# Binding the helical face of FliJ: a residue-by-residue design review

The target is the flagellar FliJ protein from Comamonadaceae, a family whose members help run the flagellar export machinery. Its binding site poses a mixed chemical problem: greasy patches lie beside several arginines, so a binder must bury nonpolar surface while also answering positive charge. No experiment stands behind what follows; the structures and the effects on binding are all computed.

Target sequence: MNTTSTKAPAPTRDVDVRGFVYALEPVRQRQQWRMDKLMASLARAQQALAETQARMNEVQAMHDEQASKAGQALVQRMDPGAHRAALGFLTHLRDQWRALDAKRKEQLADRDQLRKDCMALQLRLDGMTQHKEDALTQYADEVRQRNSNEQDRDWLARSAGARGRNVGPSQ

Starting minibinder, 75 residues: DEIAKELKRIEAAIKALKKVIKQLKKQLKRVGKDPDKPDKRRYLKIYIKAFKEILEEIKEEKKDLERRKRRDRRD

Folding the sequences together gives this model.
């Protein structure tokens, strides 16, 4: 049977931690800045890849439309010069598509490398975040110990004062 | 001089990182004697590796700033 008091509270709720200073906070901030820049680079790489793919789709659609028109014109009425020009244009579109496909492959490799870099940097940040939380917990434990020692001293001082009063009876 | 101020901050960060890495290595030795905490031992190894990598990056930043400081001195 689970108790209703087993909720996992923050380890610092019962103490004042306003004096806590994380020694590596400037280092953590630098790593966070690097992460922010890296995530921005990844977003730009993802957008560039999407734009290249959209352009490839447009070139493919133009190629398919022109191929259909050229086939219809050939069947109905043939002009050798117009047919040769149509084939040249189709070849141009195919070459353009190939150039875009090569660019897309490069963009994929760049994006994949940026993803790997983001994952590695996130692991460093997770380690620093966990270390900061551990340091905060240790600070809270030190505060608890100081508070306990102060209570013990106050308790002893009250006991010593009470004995002194009782020892000196009137008269 | 901003470069001199940044060098002081970097030197303080290097000192603090070395201290933290030393403390984590001590914790790893204590946990390594307790067979009931294999996950804690694994996480400590990951943290130590991560902080060592950061330390080396900051050392390279220090070298770059020292080169820039030498270029900026005219006298």
């Amino acid at each position: 049977m689970n108790t209703t008091s087993t909720k996992a509270p923050a380890p610092t709720r019962d103490v004042d931690v306003r004096g806590f200073v994380y020694a590596l906070e400037p280092v953590r901030q630098r790593q966070q800045w690097r992460m922010d820049k890296l995530m921005a680079s990844l977003a730009r790489a993802q957008q560039a890849l999407a734009e290249t793919q959209a352009r490839m789709n447009e070139v493919q659609a133009m190629h398919d439309e022109q191929a259909s028109k050229a086939g219809q014109a050939l069947v109905q009425r043939m002009d050798p010069g117009a047919h040769r020009a149509a084939l040249g244009f189709l070849t141009h579109l195919r070459d353009q598509w190939r150039a875009l496909d090569a660019k897309r492959k490069e963009q994929l490799a760049d994006r994949d490398q940026l993803r790997k870099d983001c994952m590695a940097l996130q692991l460093r940040l997770d380690g620093m975040t966990q270390h900061k939380e551990d340091a905060l917990t240790q600070y809270a434990d030190e505060v608890r110990q100081r508070n306990s020692n102060e209570q013990d001293r106050d308790w002893l001082a009250r006991s010593a004062g009470a004995r002194g009063r009782n020892v000196g009876p009137s008269q | 001089d901003e470069i001199a101020k940044e060098l002081k901050r970097i030197e303080a960060a290097i000192k603090a990182l070395k201290k933290v890495i030393k403390q984590l290595k001590k914790q790893l030795k204590r946990v390594g004697k307790d067979p009931d905490k294999p996950d804690k031992r694994r996480y400590l190894k990951i943290y130590i590796k991560a902080f060592k990598e950061i330390l080396e990056e900051i050392k390279e930043e220090k070298k770059d700033l020292e080169r820039r400081k030498r270029r900026d001195r005219r006298d």

On the target, L24, V27, L123 and M128 offer nonpolar surface, R30, R34 and R124 supply positive charge, and Q130, H131 and D134 add polar character. The binder meets them with two helices. In the starting model, helix 1 places L17 and V20 against L24, while E6 pairs with the target's R30. Helix 2 sets F51 against G127, M128 and H131, and its acids E53 and E57 face R124, with E57 also reaching R34.

## 1. A13Q/I46R

A13 sits on helix 1 and I46 near the start of helix 2. With both substitutions, predicted affinity is higher than for the starting design. A13 has only marginal contact with the target's V27, whereas Q13 rests firmly against it. R46 keeps the contact with L123 that I46 had. The longer side chain at 13 plausibly helps by covering more of V27, but the two changes are not separated. Q13 and R46 carry forward into the parent sequence.

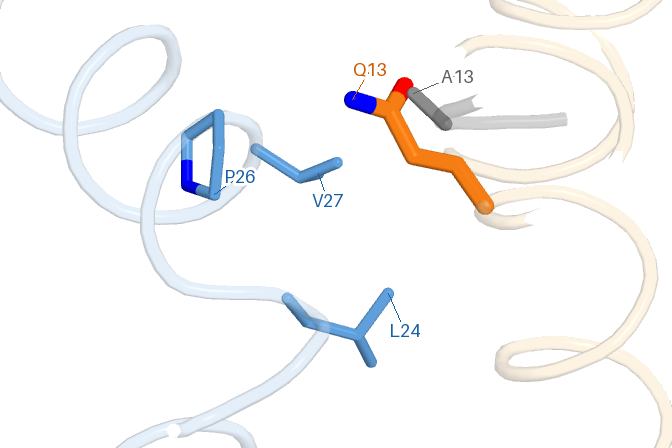
Close-up of A13Q near the target's L24, P26 and V27, with the old side chain gray, the new one orange and the target's residues blue. Only one of the repeated predictions is pictured each time, with dashes for its possible hydrogen bonds; the text follows the consensus of the predictions, so the two can differ.

## 2. R46L/I58L

Both substitutions fall on helix 2, and together they make a poorer predicted binder than the parent sequence. L46 still touches the target's L123, and L58 still touches V27, just as R46 and I58 do. The contacts therefore do not explain the drop, nor do they show which leucine matters more. The parent sequence stays as it was.

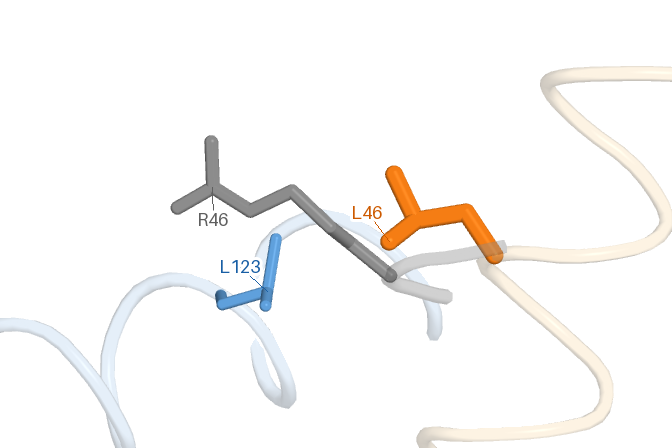
Close-up of R46L beside the target's L123.

## 3. L17E/R46E/E57F

This mutant changes one residue on helix 1 and two on helix 2, and predicted affinity falls far below that of the parent sequence. In the parent, L17 covers the target's L24, R46 lies against L123, and E57 forms salt bridges with R34 and R124. The mutant has no reliable predicted placement, so its new contacts cannot be read. A likely problem is that E17 brings charge to a greasy contact while F57 gives up the acid facing two arginines. Their shares of the loss remain unknown, and none of the three is kept.

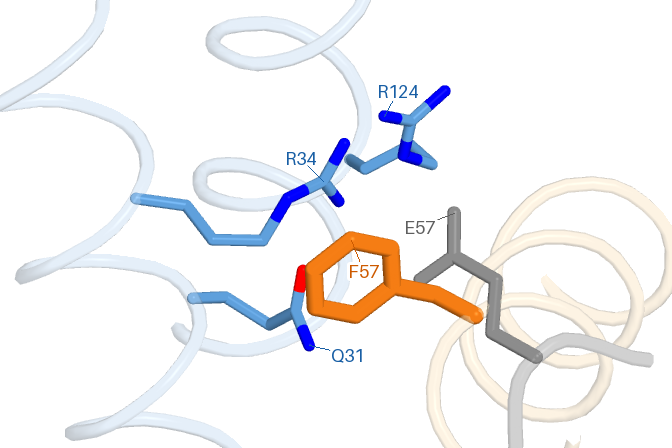
Close-up of E57F near the target's Q31, R34 and R124.

## 4. R9Y/E61R

R9 is on helix 1, and E61 is toward the far end of helix 2. The pair is predicted to be harmful. R9 has no steady partner on the target, and Y9 gains a contact with P26. At 61, a salt bridge with the target's R30 gives way to two positive charges close together. That repulsion may contribute, but the mutant does not isolate it from the tyrosine. The parent sequence keeps R9 and E61.

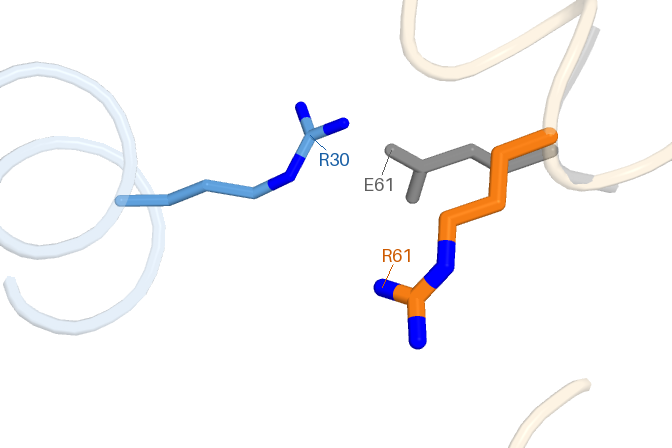
Close-up of E61R near the target's R30.

## 5. F51N/E53D

These neighbors lie in the middle of helix 2. Changing both is predicted to be very harmful. In the parent sequence, F51 covers the target's G127 and M128, and E53 pairs with R124. No trustworthy pose emerges for the mutant, so the fate of those contacts is uncertain. N51 is smaller and more polar than phenylalanine, which probably suits the nonpolar surface of M128 poorly; D53 at least retains the negative charge. Neither substitution is carried forward.

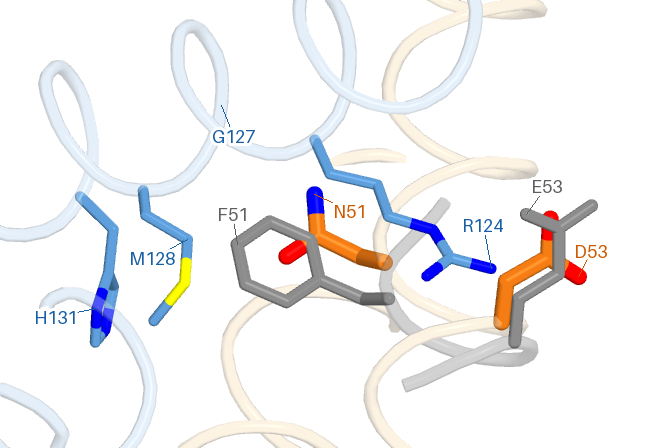
Close-up of F51N and E53D near the target's R124, G127, M128 and H131.

## 6. K33N/E61D

K33 is in the loop between the helices, and E61 is on helix 2. This mutant is predicted to be harmless, with affinity about level with the parent sequence. Residue 33 has no steady target contact in either form. D61 preserves the salt bridge with the target's R30, consistent with aspartate and glutamate sharing the same charge. E57 also gains a hydrogen bond to Q31, without a visible overall benefit. The parent sequence is unchanged.

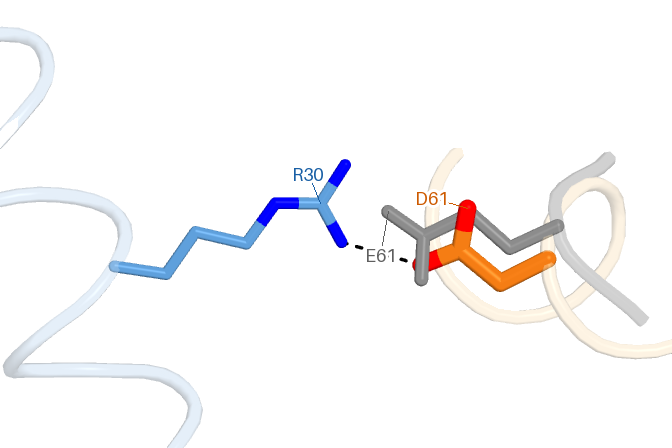
Close-up of E61D near the target's R30.

## 7. R46Q/F51Y/E61I

All three substitutions are on helix 2, and the combination is a poorer predicted binder than the parent sequence. Q46 holds the contact with the target's L123. Y51 stays against G127 and M128 and adds a hydrogen bond to their backbone. I61 still touches R30 but, lacking a charge, cannot keep the salt bridge made by E61. That loss may outweigh the tyrosine's new bond, though the trio does not reveal which change costs most. R46, F51 and E61 remain.

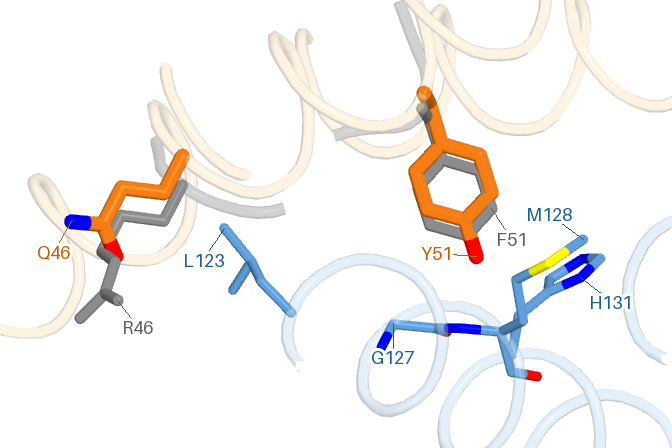
Close-up of F51Y and R46Q near the target's L123, G127, M128 and H131.

## 8. L17E/Y47R

One substitution is on helix 1 and the other on helix 2. Predicted affinity is much lower than for the parent sequence. There, L17 sits against the target's L24, while Y47 touches L123, D126 and G127. The model gives no dependable pose for the mutant. E17 again places a charge where a nonpolar side chain meets leucine, a plausible source of trouble, but R47 also removes an aromatic ring. The two effects cannot be divided, and both original residues stay.

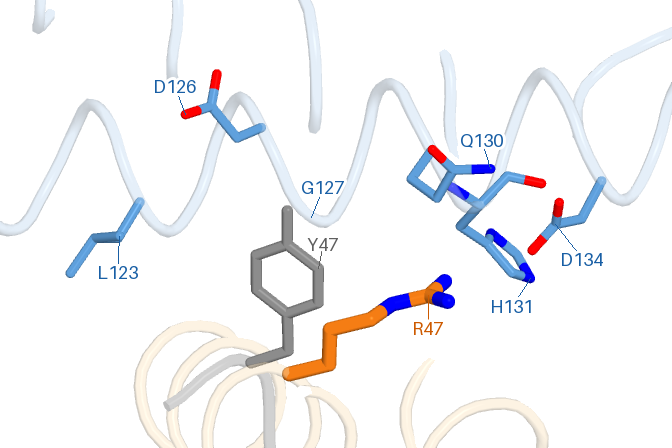
Close-up of Y47R near the target's L123, D126, G127, Q130, H131 and D134.

## 9. E53D/E57D

Both acids on helix 2 become one carbon shorter, and predicted affinity is essentially unchanged from the parent sequence. D53 has only a slight contact with the target's R124, where E53 forms a salt bridge. D57 retains its salt bridges with both R34 and R124. Keeping negative charge at 57 may be enough to offset the weaker contact at 53. The parent sequence keeps its glutamates.

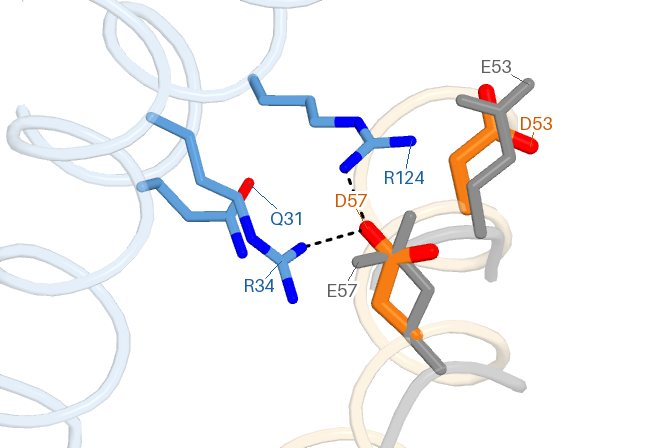
Close-up of E57D and E53D near the target's Q31, R34 and R124.

## 10. Q13K/V20L

Both positions face the target from helix 1. With the two substitutions together, the mutant is a far poorer predicted binder than the parent sequence. Q13 lies against the target's V27, and V20 against H131. No firm pose is available to show what replaces those contacts. K13 introduces a positive charge on a site already rich in arginine, which may be unfavorable; V20L is milder in character, but its effect is not isolated. Q13 and V20 are retained.

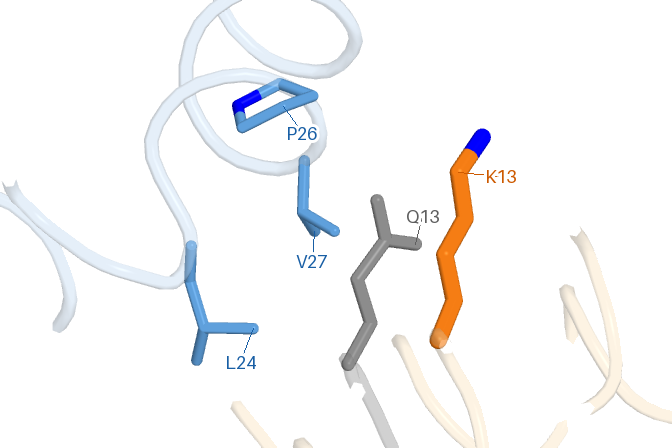
Close-up of Q13K near the target's L24, P26 and V27.

## 11. F51M/I54F/I58P

Three helix 2 residues change at once, and this is predicted to be very harmful. In the parent sequence, F51 covers the target's G127 and M128, I54 touches R124 and M128, and I58 meets V27. The mutant's placement is too uncertain to interpret. Proline commonly disrupts a helix, so P58 is a strong suspect, although M51 and F54 alter the same face and could add to the damage. None of these substitutions enters the parent sequence.

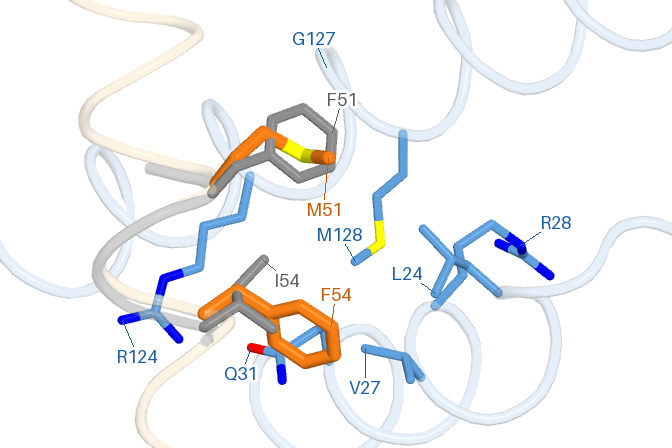
Close-up of I54F and F51M, with the mutant laid onto the earlier design's pose, near the target's L24, V27, R28, Q31, R124, G127 and M128.

## 12. K15R/R30A/Y43K

The first two substitutions are on helix 1 and the third is on helix 2; the R30 replaced here belongs to the binder, not the target. Predicted affinity rises above that of the parent sequence. None of the three positions has a steady target contact before or after the change. The interface therefore offers no explanation for the gain, and no single substitution can claim it. R15, A30 and K43 join Q13 and R46 in the new parent sequence.

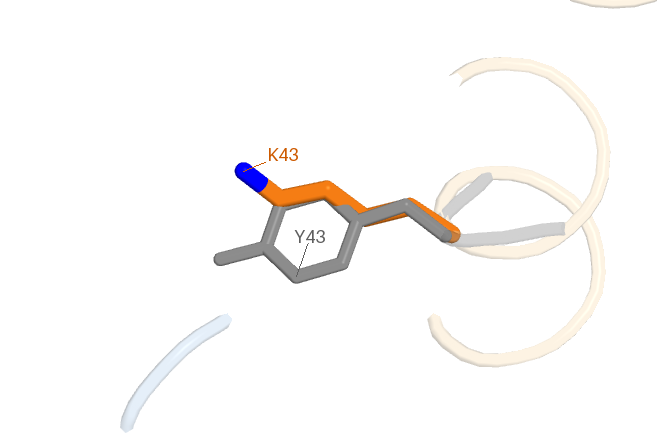
Close-up of Y43K, where no target residue is close enough to be drawn.

## 13. E57S/I58E

These adjacent substitutions on helix 2 give lower predicted affinity than the parent sequence. S57 keeps a hydrogen bond to the target's R34 but loses the salt bridges with R34 and R124. E58 gains salt bridges with R30 and R34 and a hydrogen bond to Q31, where I58 made only light contact with V27 and R30. The binder also shifts, bringing L17 to V27 but taking R46 away from L123. Moving the acid from 57 to 58 apparently does not replace what is lost, and the parent sequence stands.

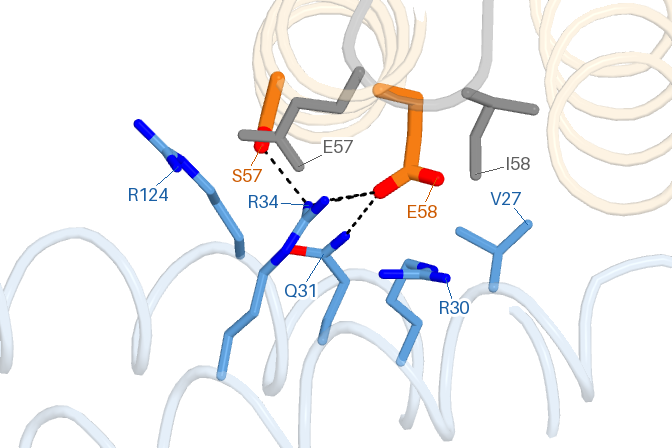
Close-up of I58E and E57S near the target's V27, R30, Q31, R34 and R124.

## 14. R46L/E61K

Both changes are on helix 2, and their combined effect is predicted to be neutral. L46 keeps the contact with the target's L123. K61 exchanges a salt bridge with R30 for a nearby like charge, yet predicted affinity holds about level with the parent sequence. The local repulsion may be weak or offset elsewhere; the contacts do not decide. R46 and E61 remain in place.

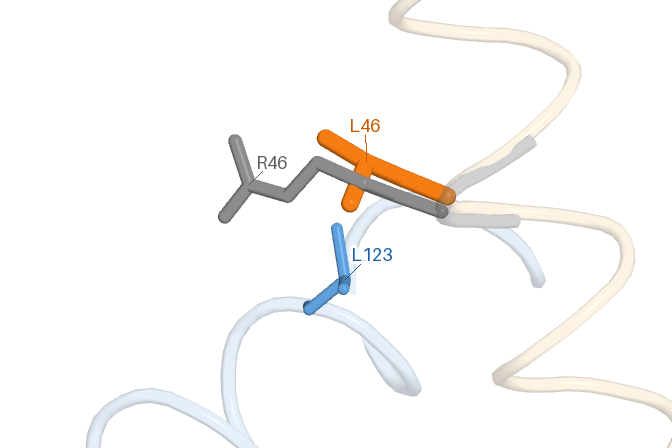
Close-up of R46L beside the target's L123.

## 15. R46K/A50L/I54T

This helix 2 mutant matches the parent sequence closely in predicted affinity. K46 loses steady contact with the target's L123. L50 keeps R124 and adds G127, while T54 retains only faint contact with V27 and Q31 in place of I54's hold on R124 and M128. Elsewhere, E6 pairs with R30 and Q13 reaches P26. The larger nonpolar side chain at 50 may compensate for the smaller, more polar one at 54. None of the three is adopted.

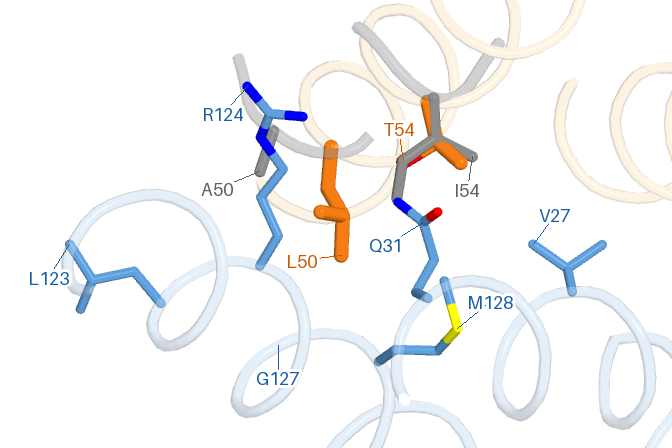
Close-up of I54T and A50L near the target's V27, Q31, L123, R124, G127 and M128.

## 16. Q13M/E53L

With one substitution on each helix, the mutant is predicted to bind about as well as the parent sequence. M13 covers the target's P26, V27 and R30, a wider contact than Q13 makes with V27. L53 still touches R124 but cannot form E53's salt bridge. K43 now pairs with D134, while R46 leaves L123. Added nonpolar contact at 13 may balance the lost charge pairing at 53. The parent sequence keeps Q13 and E53.

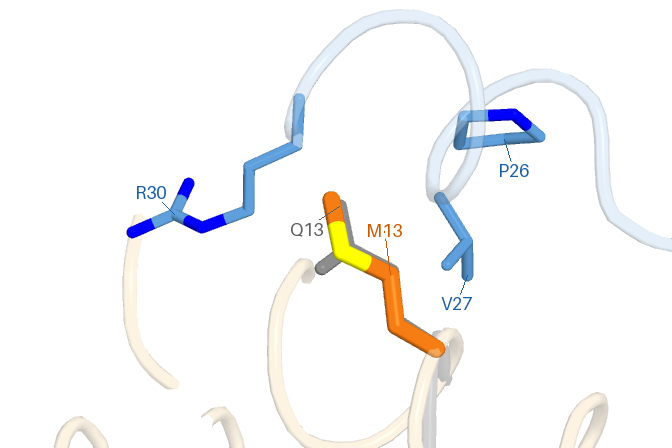
Close-up of Q13M, with the old binder laid onto the new pose, near the target's P26, V27 and R30.

## 17. K5R/E57Q/E60Q

K5 is on helix 1, and the two glutamates are on helix 2. Predicted affinity shows no clear change from the parent sequence. Positions 5 and 60 have no steady target contact in either form. Q57 replaces salt bridges to the target's R34 and R124 with a hydrogen bond and side-chain contact at R34 alone. E6 gains a salt bridge with R30, which may make up for some of the lost charge pairing. The parent sequence is kept.

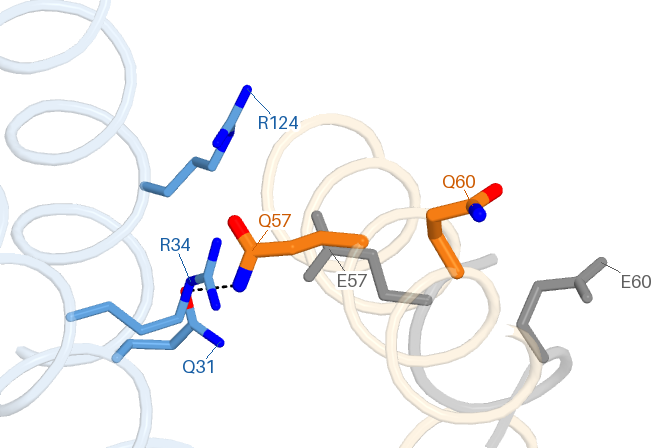
Close-up of E57Q and E60Q near the target's Q31, R34 and R124.

## 18. A50M/I58F

Both substitutions enlarge nonpolar side chains on helix 2, and the mutant is a better predicted binder than the parent sequence. M50 extends A50's contact with the target's R124 to G127 and M128. F58 sits firmly against V27 and R30, where I58 has only light contact. L17 also reaches V27, and E6 pairs with R30, although R46 leaves L123. Greater nonpolar coverage is a reasonable explanation, but the two substitutions share the credit. M50 and F58 are carried forward.

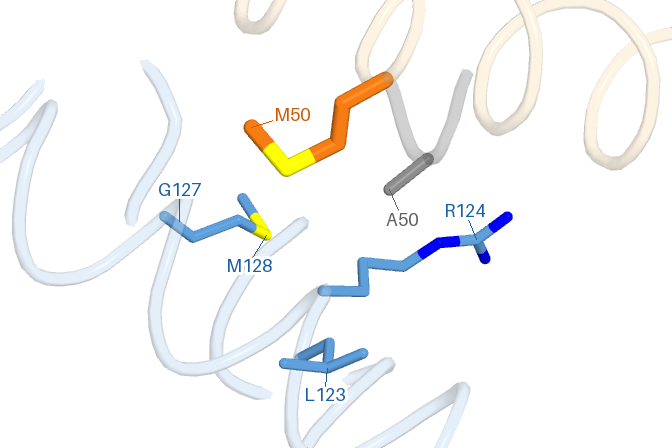
Close-up of A50M near the target's L123, R124, G127 and M128.

## The resulting design

The best design overall combines Q13, R15, A30, K43, R46, M50 and F58, and its predicted affinity is far higher than that of the starting design.

Final sequence: DEIAKELKRIEAQIRALKKVIKQLKKQLKAVGKDPDKPDKRRKLKRYIKMFKEILEEFKEEKKDLERRKRRDRRD

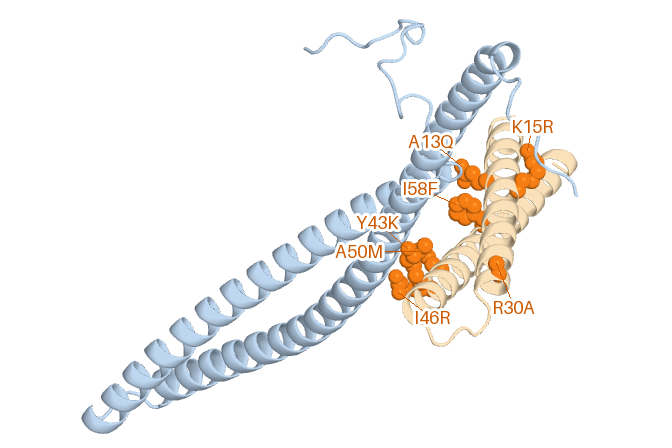
The whole final complex, with the target pale blue, the binder pale orange and the side chains that differ from the start shown as orange spheres.

## What this target wants from a binder

The predictions favor a nonpolar core flanked by acids. On helix 1, L17 and V20 meet the target's L24, and L17 also reaches V27. Both mutants carrying E17 fare far worse, making charge there a poor bet, though other changes accompany it each time. At 13, glutamine and methionine both appear workable; lysine is doubtful, having been tried only alongside V20L.

On helix 2, F51 is worth keeping against L24, M128 and H131. Every mutant that replaces it does worse, and the asparagine result is the most telling because E53D is tolerated in another pairing. Y47 contacts Q130, H131 and D134 in the final model, and its one replacement, by arginine, comes in a failed pair. Larger nonpolar side chains at 50 and 58 look favorable together; proline at 58 is best avoided on general helix chemistry.

Acids at 53, 57 and 61 suit R124, R34 and R30, but none is strictly required: L53, Q57 and K61 each appear in a mutant that holds level. Position 46 is similarly forgiving of leucine or lysine in some combinations, while glutamate there remains suspect. The safest reading is to protect the nonpolar core first, then keep negative charge near the arginines where it fits.